# Nanobody design against an AAA family ATPase: a review of the interface

The target is an AAA family ATPase, possibly a single domain of it. Residues are numbered sequentially along each chain shown.

Target sequence: MTTLHLMVGLPGAGKTTLARQLAAEQRALRLTPDEWMIPLFGAPDVNGRRDVLEGRMLALALEAVRLGIDVVLDFGCWSRDERSAVRSLTEAAGAVFRLVYLPVEPAAQRARIDRRREPALRIGDAELAQARALFEEPDRAETDGRAVDNPPAGSASWEEWAAARWPGLTQN

Starting nanobody sequence: QVQLVESGGGLVQAGGSLRLSCAASGFLDSIDIMAWYRQAPGKEREWVAAIKVSGGITKYADSVKGRFTISRDNAKNTVYLQMNSLKPEDTAVYYCYVQTSGSYWGQGTQVTVSA

In silico complex, binder last:
Amino acid sequence: MTTLHLMVGLPGAGKTTLARQLAAEQRALRLTPDEWMIPLFGAPDVNGRRDVLEGRMLALALEAVRLGIDVVLDFGCWSRDERSAVRSLTEAAGAVFRLVYLPVEPAAQRARIDRRREPALRIGDAELAQARALFEEPDRAETDGRAVDNPPAGSASWEEWAAARWPGLTQN
Amino acid sequence: QVQLVESGGGLVQAGGSLRLSCAASGFLDSIDIMAWYRQAPGKEREWVAAIKVSGGITKYADSVKGRFTISRDNAKNTVYLQMNSLKPEDTAVYYCYVQTSGSYWGQGTQVTVSA
């Protein structure tokens, strides 16, 4: 059964390393926005174009699974709504959705982030804690593949919600 | 060259409104979070509001919830703080904060709320 793997984890969790390993093992197409943004635009985030590119990459991922190609999607998706939308779109495409969550303890995250950062640019403890509060940690229902969420008020379907979140998803 | 340019501060009477903005440029890493912090004289800098750039998740300090709104212009790396129902206790220097793999702070803009 063709599978889309969604990688979820905070900075320092090892998400990209695992994504590469999983893609090699599964012979999957790995989609990571940074690898496309930089060659196309010279920077990892240019005037909101990352959201558009992520939408085009999600459309590509859905086409790949319809063709029987496994996918590893390395987007971040810190919110439950983002993850629910990708699950719904994947299942509608006739593929299996797998959430690959890499938790990281605050102290381990701190150590990994600081290893490659000049002391003056390091994220303070209070700021790192505030960043973690923005991350909607997957619960057991999500990680076990049992979560079935309705889209939030204002969207009739996950397709509609996703098109707004990722403007490039639909070819308008 | 990384730059954070804040604007919109000033003097306002209690009950009034101000809109702060912060334009971010020159970043070579993905911006994860944009936020506002504030520091009143003689006090430690405190968090006010934050927005996750991807996905738009927002959070607010309890002292400003319902009165302040953080938002972001999708076409620009610009974050806003709409401050309504201002109180003298909101008087502070407001700092723009950007988080990538590292942390970046603006120079600050003064907000003064008179009784």
């Amino acid at each position: 059964m063709t599978t889309l793997h969604l990688m979820v984890g905070l900075p320092g969790a090892g998400k990209t390393t695992l994504a590469r390993q999983l893609a090699a093992e599964q012979r999957a197409l790995r989609l990571t926005p940074d690898e496309w943004m930089i060659p196309l635009f010279g920077a990892p985030d240019v005037n909101g174009r990352r959201d558009v590119l992520e939408g085009r990459m999600l459309a590509l991922a859905l086409e790949a699974v319809r063709l029987g190609i496994d996918v590893v999607l390395d987007f971040g998706c810190w919110s439950r709504d983002e993850r629910s939308a990708v699950r719904s779109l994947t299942e509608a495409a006739g593929a299996v959705f797998r959430l690959v969550y890499l938790p990281v303890e605050p102290a381990a995250q701190r150590a990994r982030i600081d290893r490659r950062r000049e002391p003056a640019l390091r994220i303070g403890d209070a700021e790192l804690a505030q960043a973690r509060a923005l991350f909607e940690e997957p619960d057991r229902a999500e990680t076990d593949g049992r979560a079935v969420d309705n889209p939030p008020a204002g969207s009739a379907s996950w397709e509609e919600w996703a098109a707004a979140r990722w403007p490039g998803l639909t070819q308008n | 060259q990384v730059q954070l340019v804040e604007s919109g501060g000033g003097l306002v009477q209690a009950g009034g409104s101000l809109r702060l903005s912060c334009a971010a440029s020159g970043f070579l890493d993905s911006i994860d979070i944009m936020a506002w912090y504030r520091q009143a004289p003689g006090k430690e800098r405190e968090w006010v509001a934050a927005i996750k750039v991807s996905g738009g998740i927002t959070k607010y300090a309890d002292s400003v919830k319902g009165r302040f709104t953080i938002s972001r212009d999708n076409a620009k790396n610009t974050v806003y703080l709409q401050m309504n129902s201002l109180k003298p206790e909101d008087t502070a220097v407001y700092y723009c904060y950007v988080q990538t793999s590292g942390s970046y702070w603006g120079q600050g803009t003064q907000v003064t709320v008179s009784a």

Every structure and every effect on binding described here was computed, not measured in an experiment.

## CDR2 near R165 and CDR3 near L121

The first candidate carried S54→G/S103→G, and the pair was predicted to make the binder more potent than the starting design. In CDR2, S54 had hydrogen-bonded to the target's R165, and G54 kept only loose contact there. In CDR3, S103 had bonded to the backbone of the target's L121 and R122 and rested against I123. G103 kept just the backbone-to-backbone bond with L121. The contacts lost do not explain the gain, though the smaller residues may have let the loops settle more closely. Both mutations were carried forward.

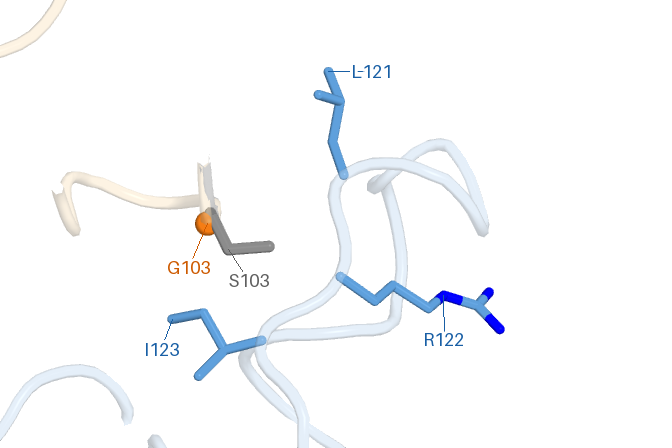
Close-up of S103→G with the target's L121, R122 and I123; the old side chain is gray, the new one orange and the target's residues blue. The close-ups each come from a single predicted structure, whose polar contacts are dashed; the text follows the consensus of the predictions, so the two can differ.

## CDR3 against E127 and L121

The next candidate combined D29→L/Y97→T/Y104→I, and scoring placed it far below the best design so far in predicted binding. In that design, CDR1's D29 lay loosely near the target's P44, while Y97 rested on E127 and Y104 on L121. The variant had no reliable modelled pose, so its new contacts are unknown. A plausible reason is the loss of two broad aromatic side chains at once, but the three mutations cannot be separated. The best design stayed as it was.

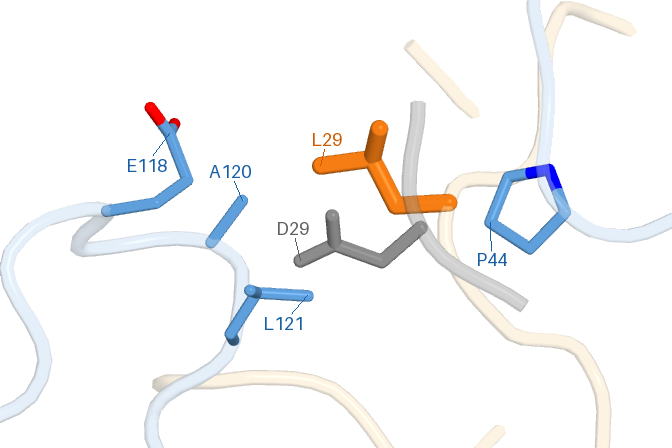
Close-up of D29→L with the target's P44, E118, A120 and L121.

With Y97→H/G102→V, binding was predicted to come out much weaker than for the best design so far. H97 still lay against the target's E127 and even gained a hydrogen bond to it. V102, replacing a glycine that had made only light contact, pressed on the target's A120 and L121. Meanwhile the binder's Q99 lost I123 and the backbone of S101 lost its hydrogen bond to R117. The added bulk at 102 may have pushed the loop out of place, though H97 could have contributed. Neither mutation was kept.

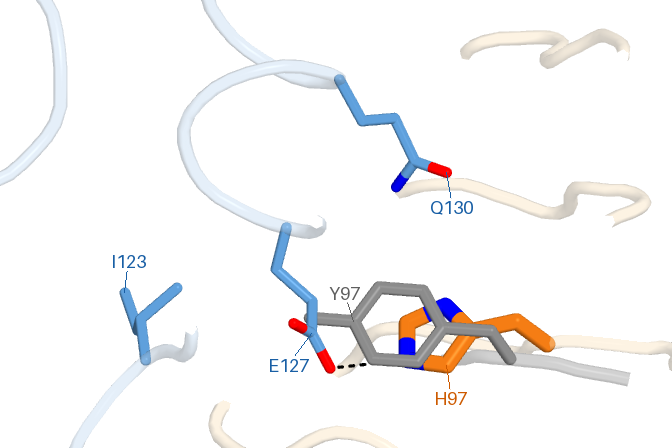
Close-up of Y97→H with the target's I123, E127 and Q130.

## CDR2 over W78 and CDR3 over I123

When I57→L/Q99→H was introduced into the best design so far, predicted binding to the target was severely weakened. I57 had sat among the target's W78, S79, L134 and E136, and Q99 had covered I123. No trustworthy pose was modelled for the variant. Leucine is as greasy as isoleucine but differently branched, so shape rather than polarity may have mattered at 57. The result cannot be pinned on either position, and the design went forward without them.

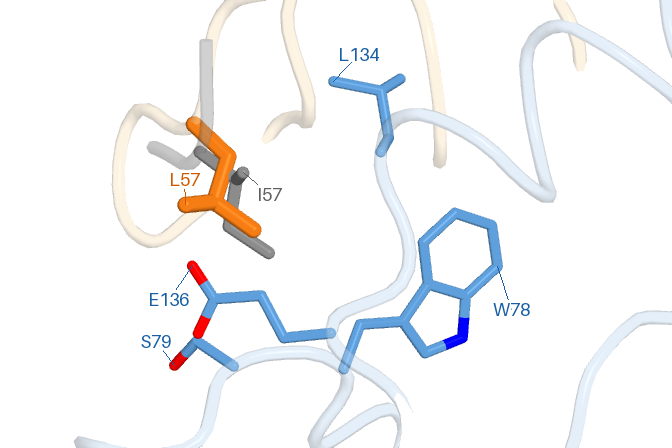
Close-up of I57→L with the target's W78, S79, L134 and E136.

For I31→V/V53→T, our model suggested no real effect on recognition of the target. Neither I31 nor V31 held a steady contact, and V53 had only grazed the target's D45, a touch that T53 lost. The backbone of G54 gained a hydrogen bond to R165. These small changes fit a predicted tie, and the earlier residues were retained.

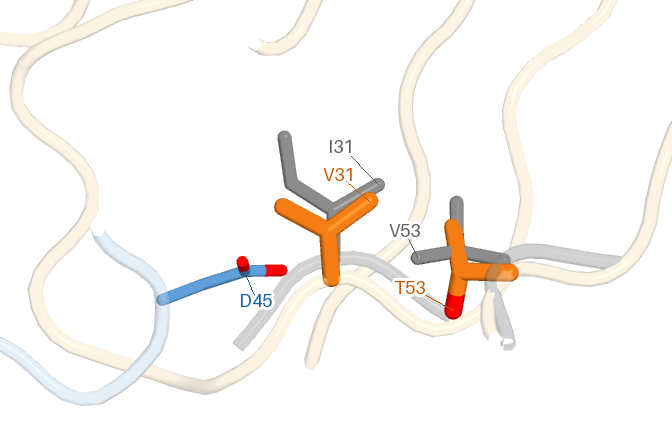
Close-up of I31→V and V53→T with the target's D45.

The candidate with L28→T/G55→S/Q99→K was predicted to be less potent than the best design so far. T28 stayed loosely near the target's P44, as L28 had, and S55 made only light contacts, as G55 had. K99 kept I123 and added A131. S30 gained a hydrogen bond to the backbone of P44, and G54's backbone gained one to R165, but S101 lost its hydrogen bond to R117. That lost polar contact may have outweighed the gains; which mutation caused it is unclear. None was carried forward.

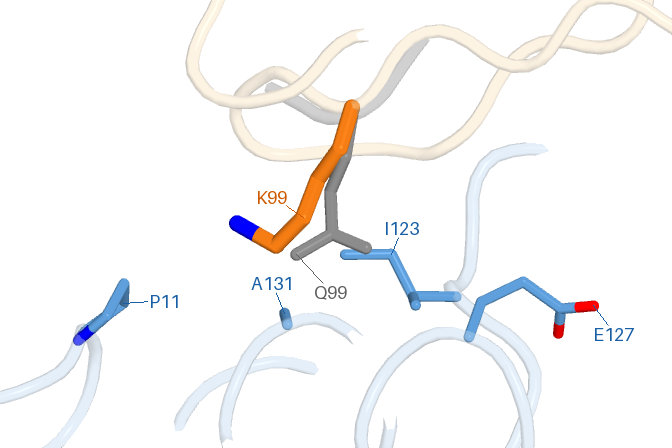
Close-up of Q99→K with the target's P11, I123, E127 and A131.

## The charged surface around R117, R50 and D51

Scoring of S101→L/Y104→D against the target placed it far below the best design so far in predicted binding. S101 had hydrogen-bonded to the target's R117 through both side chain and backbone, and Y104 had covered L121. The variant's pose could not be modelled with confidence. Leucine cannot replace a serine side chain's hydrogen bond, and a charged aspartate is a poor match for greasy L121, so either change could plausibly have hurt. Both were dropped.

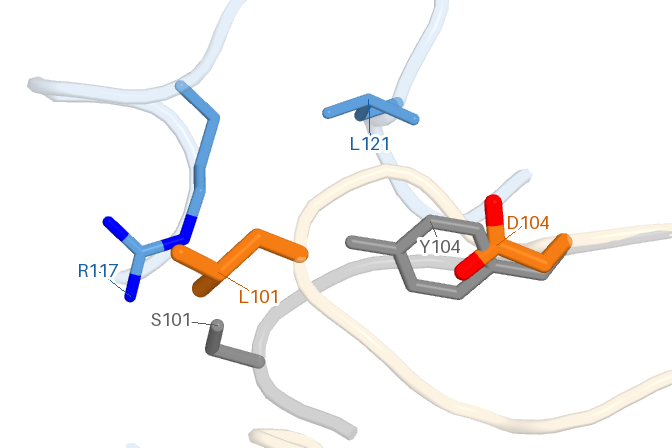
Close-up of S101→L and Y104→D, laid onto the earlier design's pose, with the target's R117 and L121.

With D29→S/K52→D, predicted binding came out much weaker than for the best design so far. D29 had only brushed the target's P44, whereas K52 had lain along W78. The model settled on no dependable pose for the variant. Aspartate is shorter than lysine and opposite in charge, so it probably could not cover W78 in the same way, but the part played by D29→S remains unknown. The best design was unchanged.

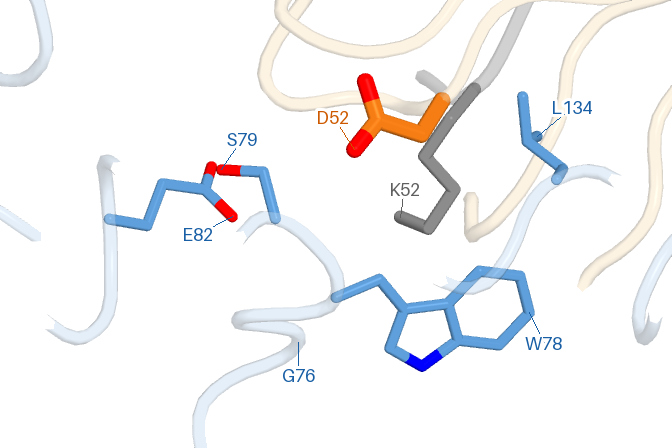
Close-up of K52→D with the target's G76, W78, S79, E82 and L134.

When S30→M/Y97→S was introduced into the best design so far, predicted binding was again greatly weakened. S30 had hydrogen-bonded to the target's D34 and R50 and rested on P44, while Y97 had covered E127. The new pose was too uncertain to read. Methionine cannot make serine's side-chain hydrogen bonds, and serine is far smaller than tyrosine, so both sites may have lost something. Neither mutation went forward.

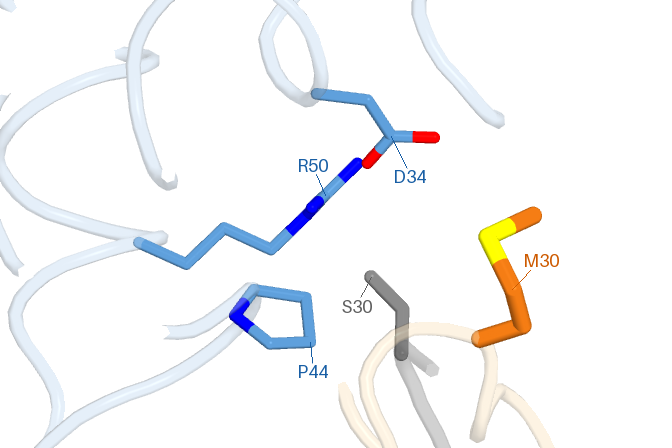
Close-up of S30→M, laid onto the earlier design's pose, with the target's D34, P44 and R50.

For G54→K/T58→I/Q99→L, our model suggested weaker recognition of the target. K54 formed salt bridges with the target's D45 and D51, where G54 had made only light contact. Yet the binder shifted: L99 lost I123, I58 lost the faint touch T58 had made on L134, and I33 lost W78 and A131. The new charge pairs apparently did not repay the contacts given up elsewhere. The three mutations were set aside.

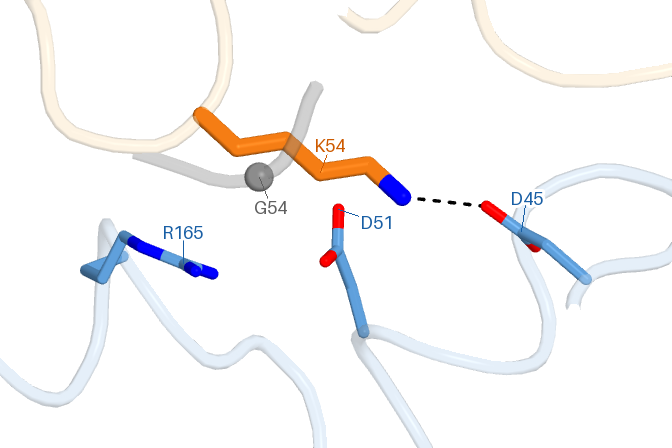
Close-up of G54→K with the target's D45, D51 and R165.

## CDR1 and CDR2 between R117, D45 and E82

The candidate with L28→D/S30→K was predicted to be more potent than the best design so far. L28 had only skimmed the target's P44; D28 formed a salt bridge with R117. K30 gave up S30's hydrogen bonds to D34 and R50 and lay against R50, a like charge that should be unfavorable. The opposite-charge pairing at R117 offers the likelier reason for the gain, although the two mutations were not tested apart. Both were carried forward.

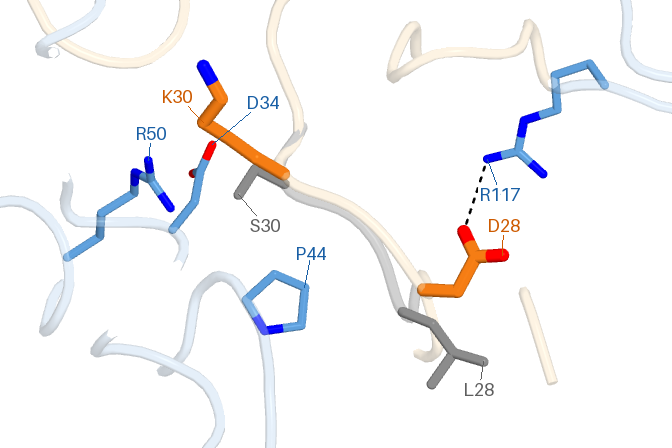
Close-up of L28→D and S30→K with the target's D34, P44, R50 and R117.

Scoring of D28→E/D29→I/Y104→K placed this candidate far below the new best in predicted binding. There, D28 had its salt bridge to the target's R117, D29 touched P44 and R117 lightly, and Y104 both hydrogen-bonded to R117 and covered L121. No pose for the variant could be trusted. Lysine at 104 would bring positive charge towards R117, a plausible penalty, but the separate effects of E28 and I29 are unknown. D28, D29 and Y104 stayed.

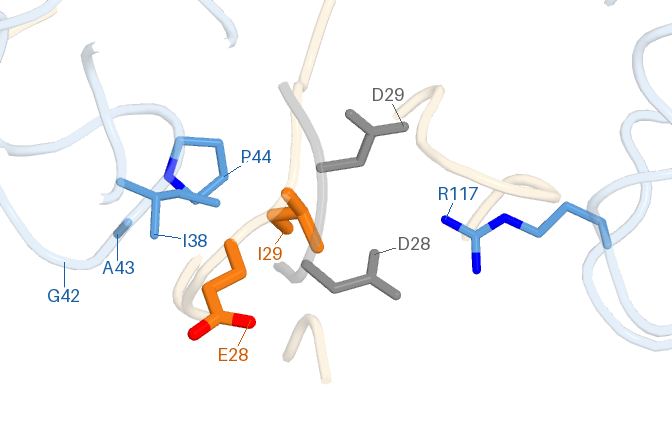
Close-up of D28→E and D29→I, laid onto the earlier design's pose, with the target's I38, G42, A43, P44 and R117.

With I31→V/G55→S/T58→I, predicted binding came out stronger than for the best design so far. V31 now rested on the target's D45 and hydrogen-bonded to it through its backbone, which I31 had not done. S55 settled against E82, where G55 had made only loose contact, and the backbone of G54 bonded to R165. I58 touched L134 as lightly as T58 had, and D32 lost W78. The added polar contacts may account for the gain, but no single mutation can be credited. All three were carried forward.

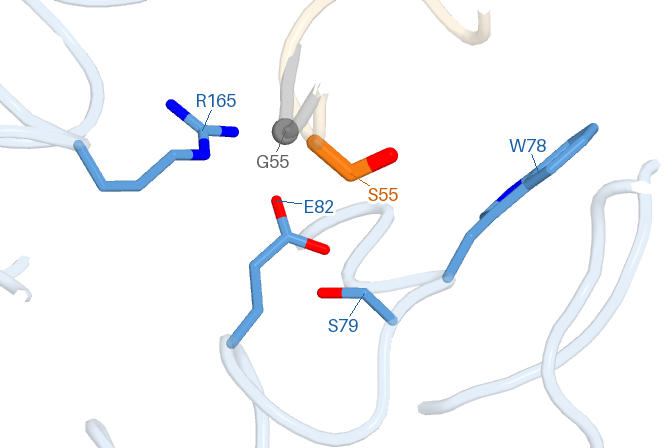
Close-up of G55→S with the target's W78, S79, E82 and R165.

When K30→S/Q99→R was introduced into the best design so far, predicted binding was weakened. S30 made only light contact with the target's D34, P44 and R50, and R99 still lay on I123. S55 gained hydrogen bonds to E82 and to the backbone of W78. Against that, D28 lost its salt bridge with R117, and V31 lost its contacts with D45. Losing the charge pair is a reasonable explanation, though either mutation might have triggered it. K30 and Q99 were kept.

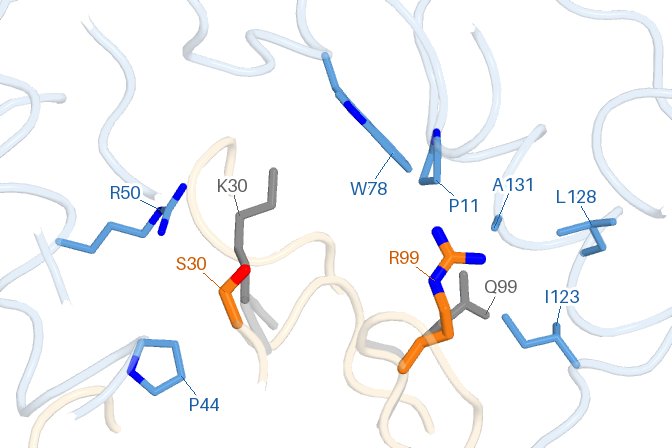
Close-up of K30→S and Q99→R with the target's P11, P44, R50, W78, I123, L128 and A131.

For D28→L/G54→S/S55→G, our model suggested much poorer recognition of the target. L28 could not keep the salt bridge with R117 and only grazed N47. S54 lost the backbone hydrogen bond to R165, G55 lost its hold on E82, and V31 lost its backbone bond to D45. The binder shifted, and K30 moved from R50 to a salt bridge with D51. That one favorable pairing seemingly did not offset the combined losses. The best design stood.

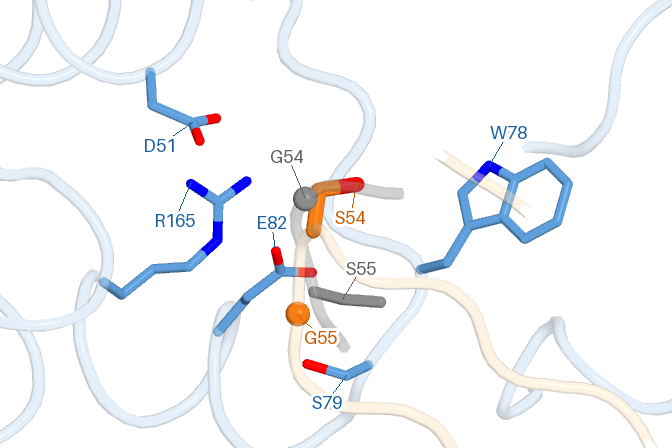
Close-up of G54→S and S55→G with the target's D51, W78, S79, E82 and R165.

## The resulting design

The overall best was therefore the design carrying S54→G/S103→G/L28→D/S30→K/I31→V/G55→S/T58→I. Its binding was predicted to be far stronger than the starting nanobody's, with a confidently modelled interface.

Final nanobody sequence: QVQLVESGGGLVQAGGSLRLSCAASGFDDKVDIMAWYRQAPGKEREWVAAIKVGSGIIKYADSVKGRFTISRDNAKNTVYLQMNSLKPEDTAVYYCYVQTSGGYWGQGTQVTVSA

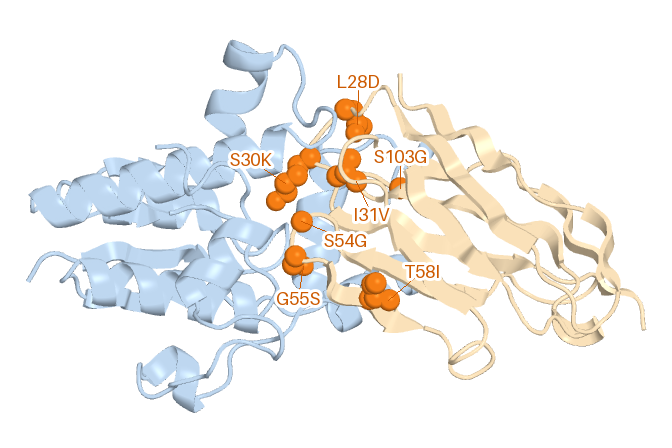
The whole final complex, with the target pale blue, the binder pale orange and the side chains that differ from the start shown as orange spheres.

## What this target wants from a binder

The predictions favor an acidic side chain at binder position 28, facing the target's R117. Aspartate served there, while threonine, leucine and glutamate all appeared in weaker candidates, each alongside other mutations. K30 was favored together with D28, despite its closeness to R50, so its own value is unresolved.

In CDR3, the predictions favor keeping the aromatic Y97 over E127 and Y104 over L121. Every replacement tried at either position came in a much weaker candidate, though never alone. Q99 over I123 also had no successful substitute: histidine, lysine, leucine and arginine all came in weaker combinations. S101, a polar partner for R117, is best left polar, and G102 left small, on the evidence of one combined test each. Glycine at 103 was part of a gain, also untested alone.

In CDR2, I57 and K52 cover the W78 region, and the predictions give no support for leucine at 57 or aspartate at 52. Glycine suited position 54 better than lysine or a return to serine, always in combination. S55 near E82 and V31 near D45 look useful in the final setting, but each also appeared in a candidate that did not improve, so their benefit seems to depend on their surroundings. The same holds for I58.

What to avoid, then, is trading the aromatic contacts of CDR3 for small or charged side chains, breaking the D28–R117 pairing, or adding a new salt bridge at the cost of the wider fit.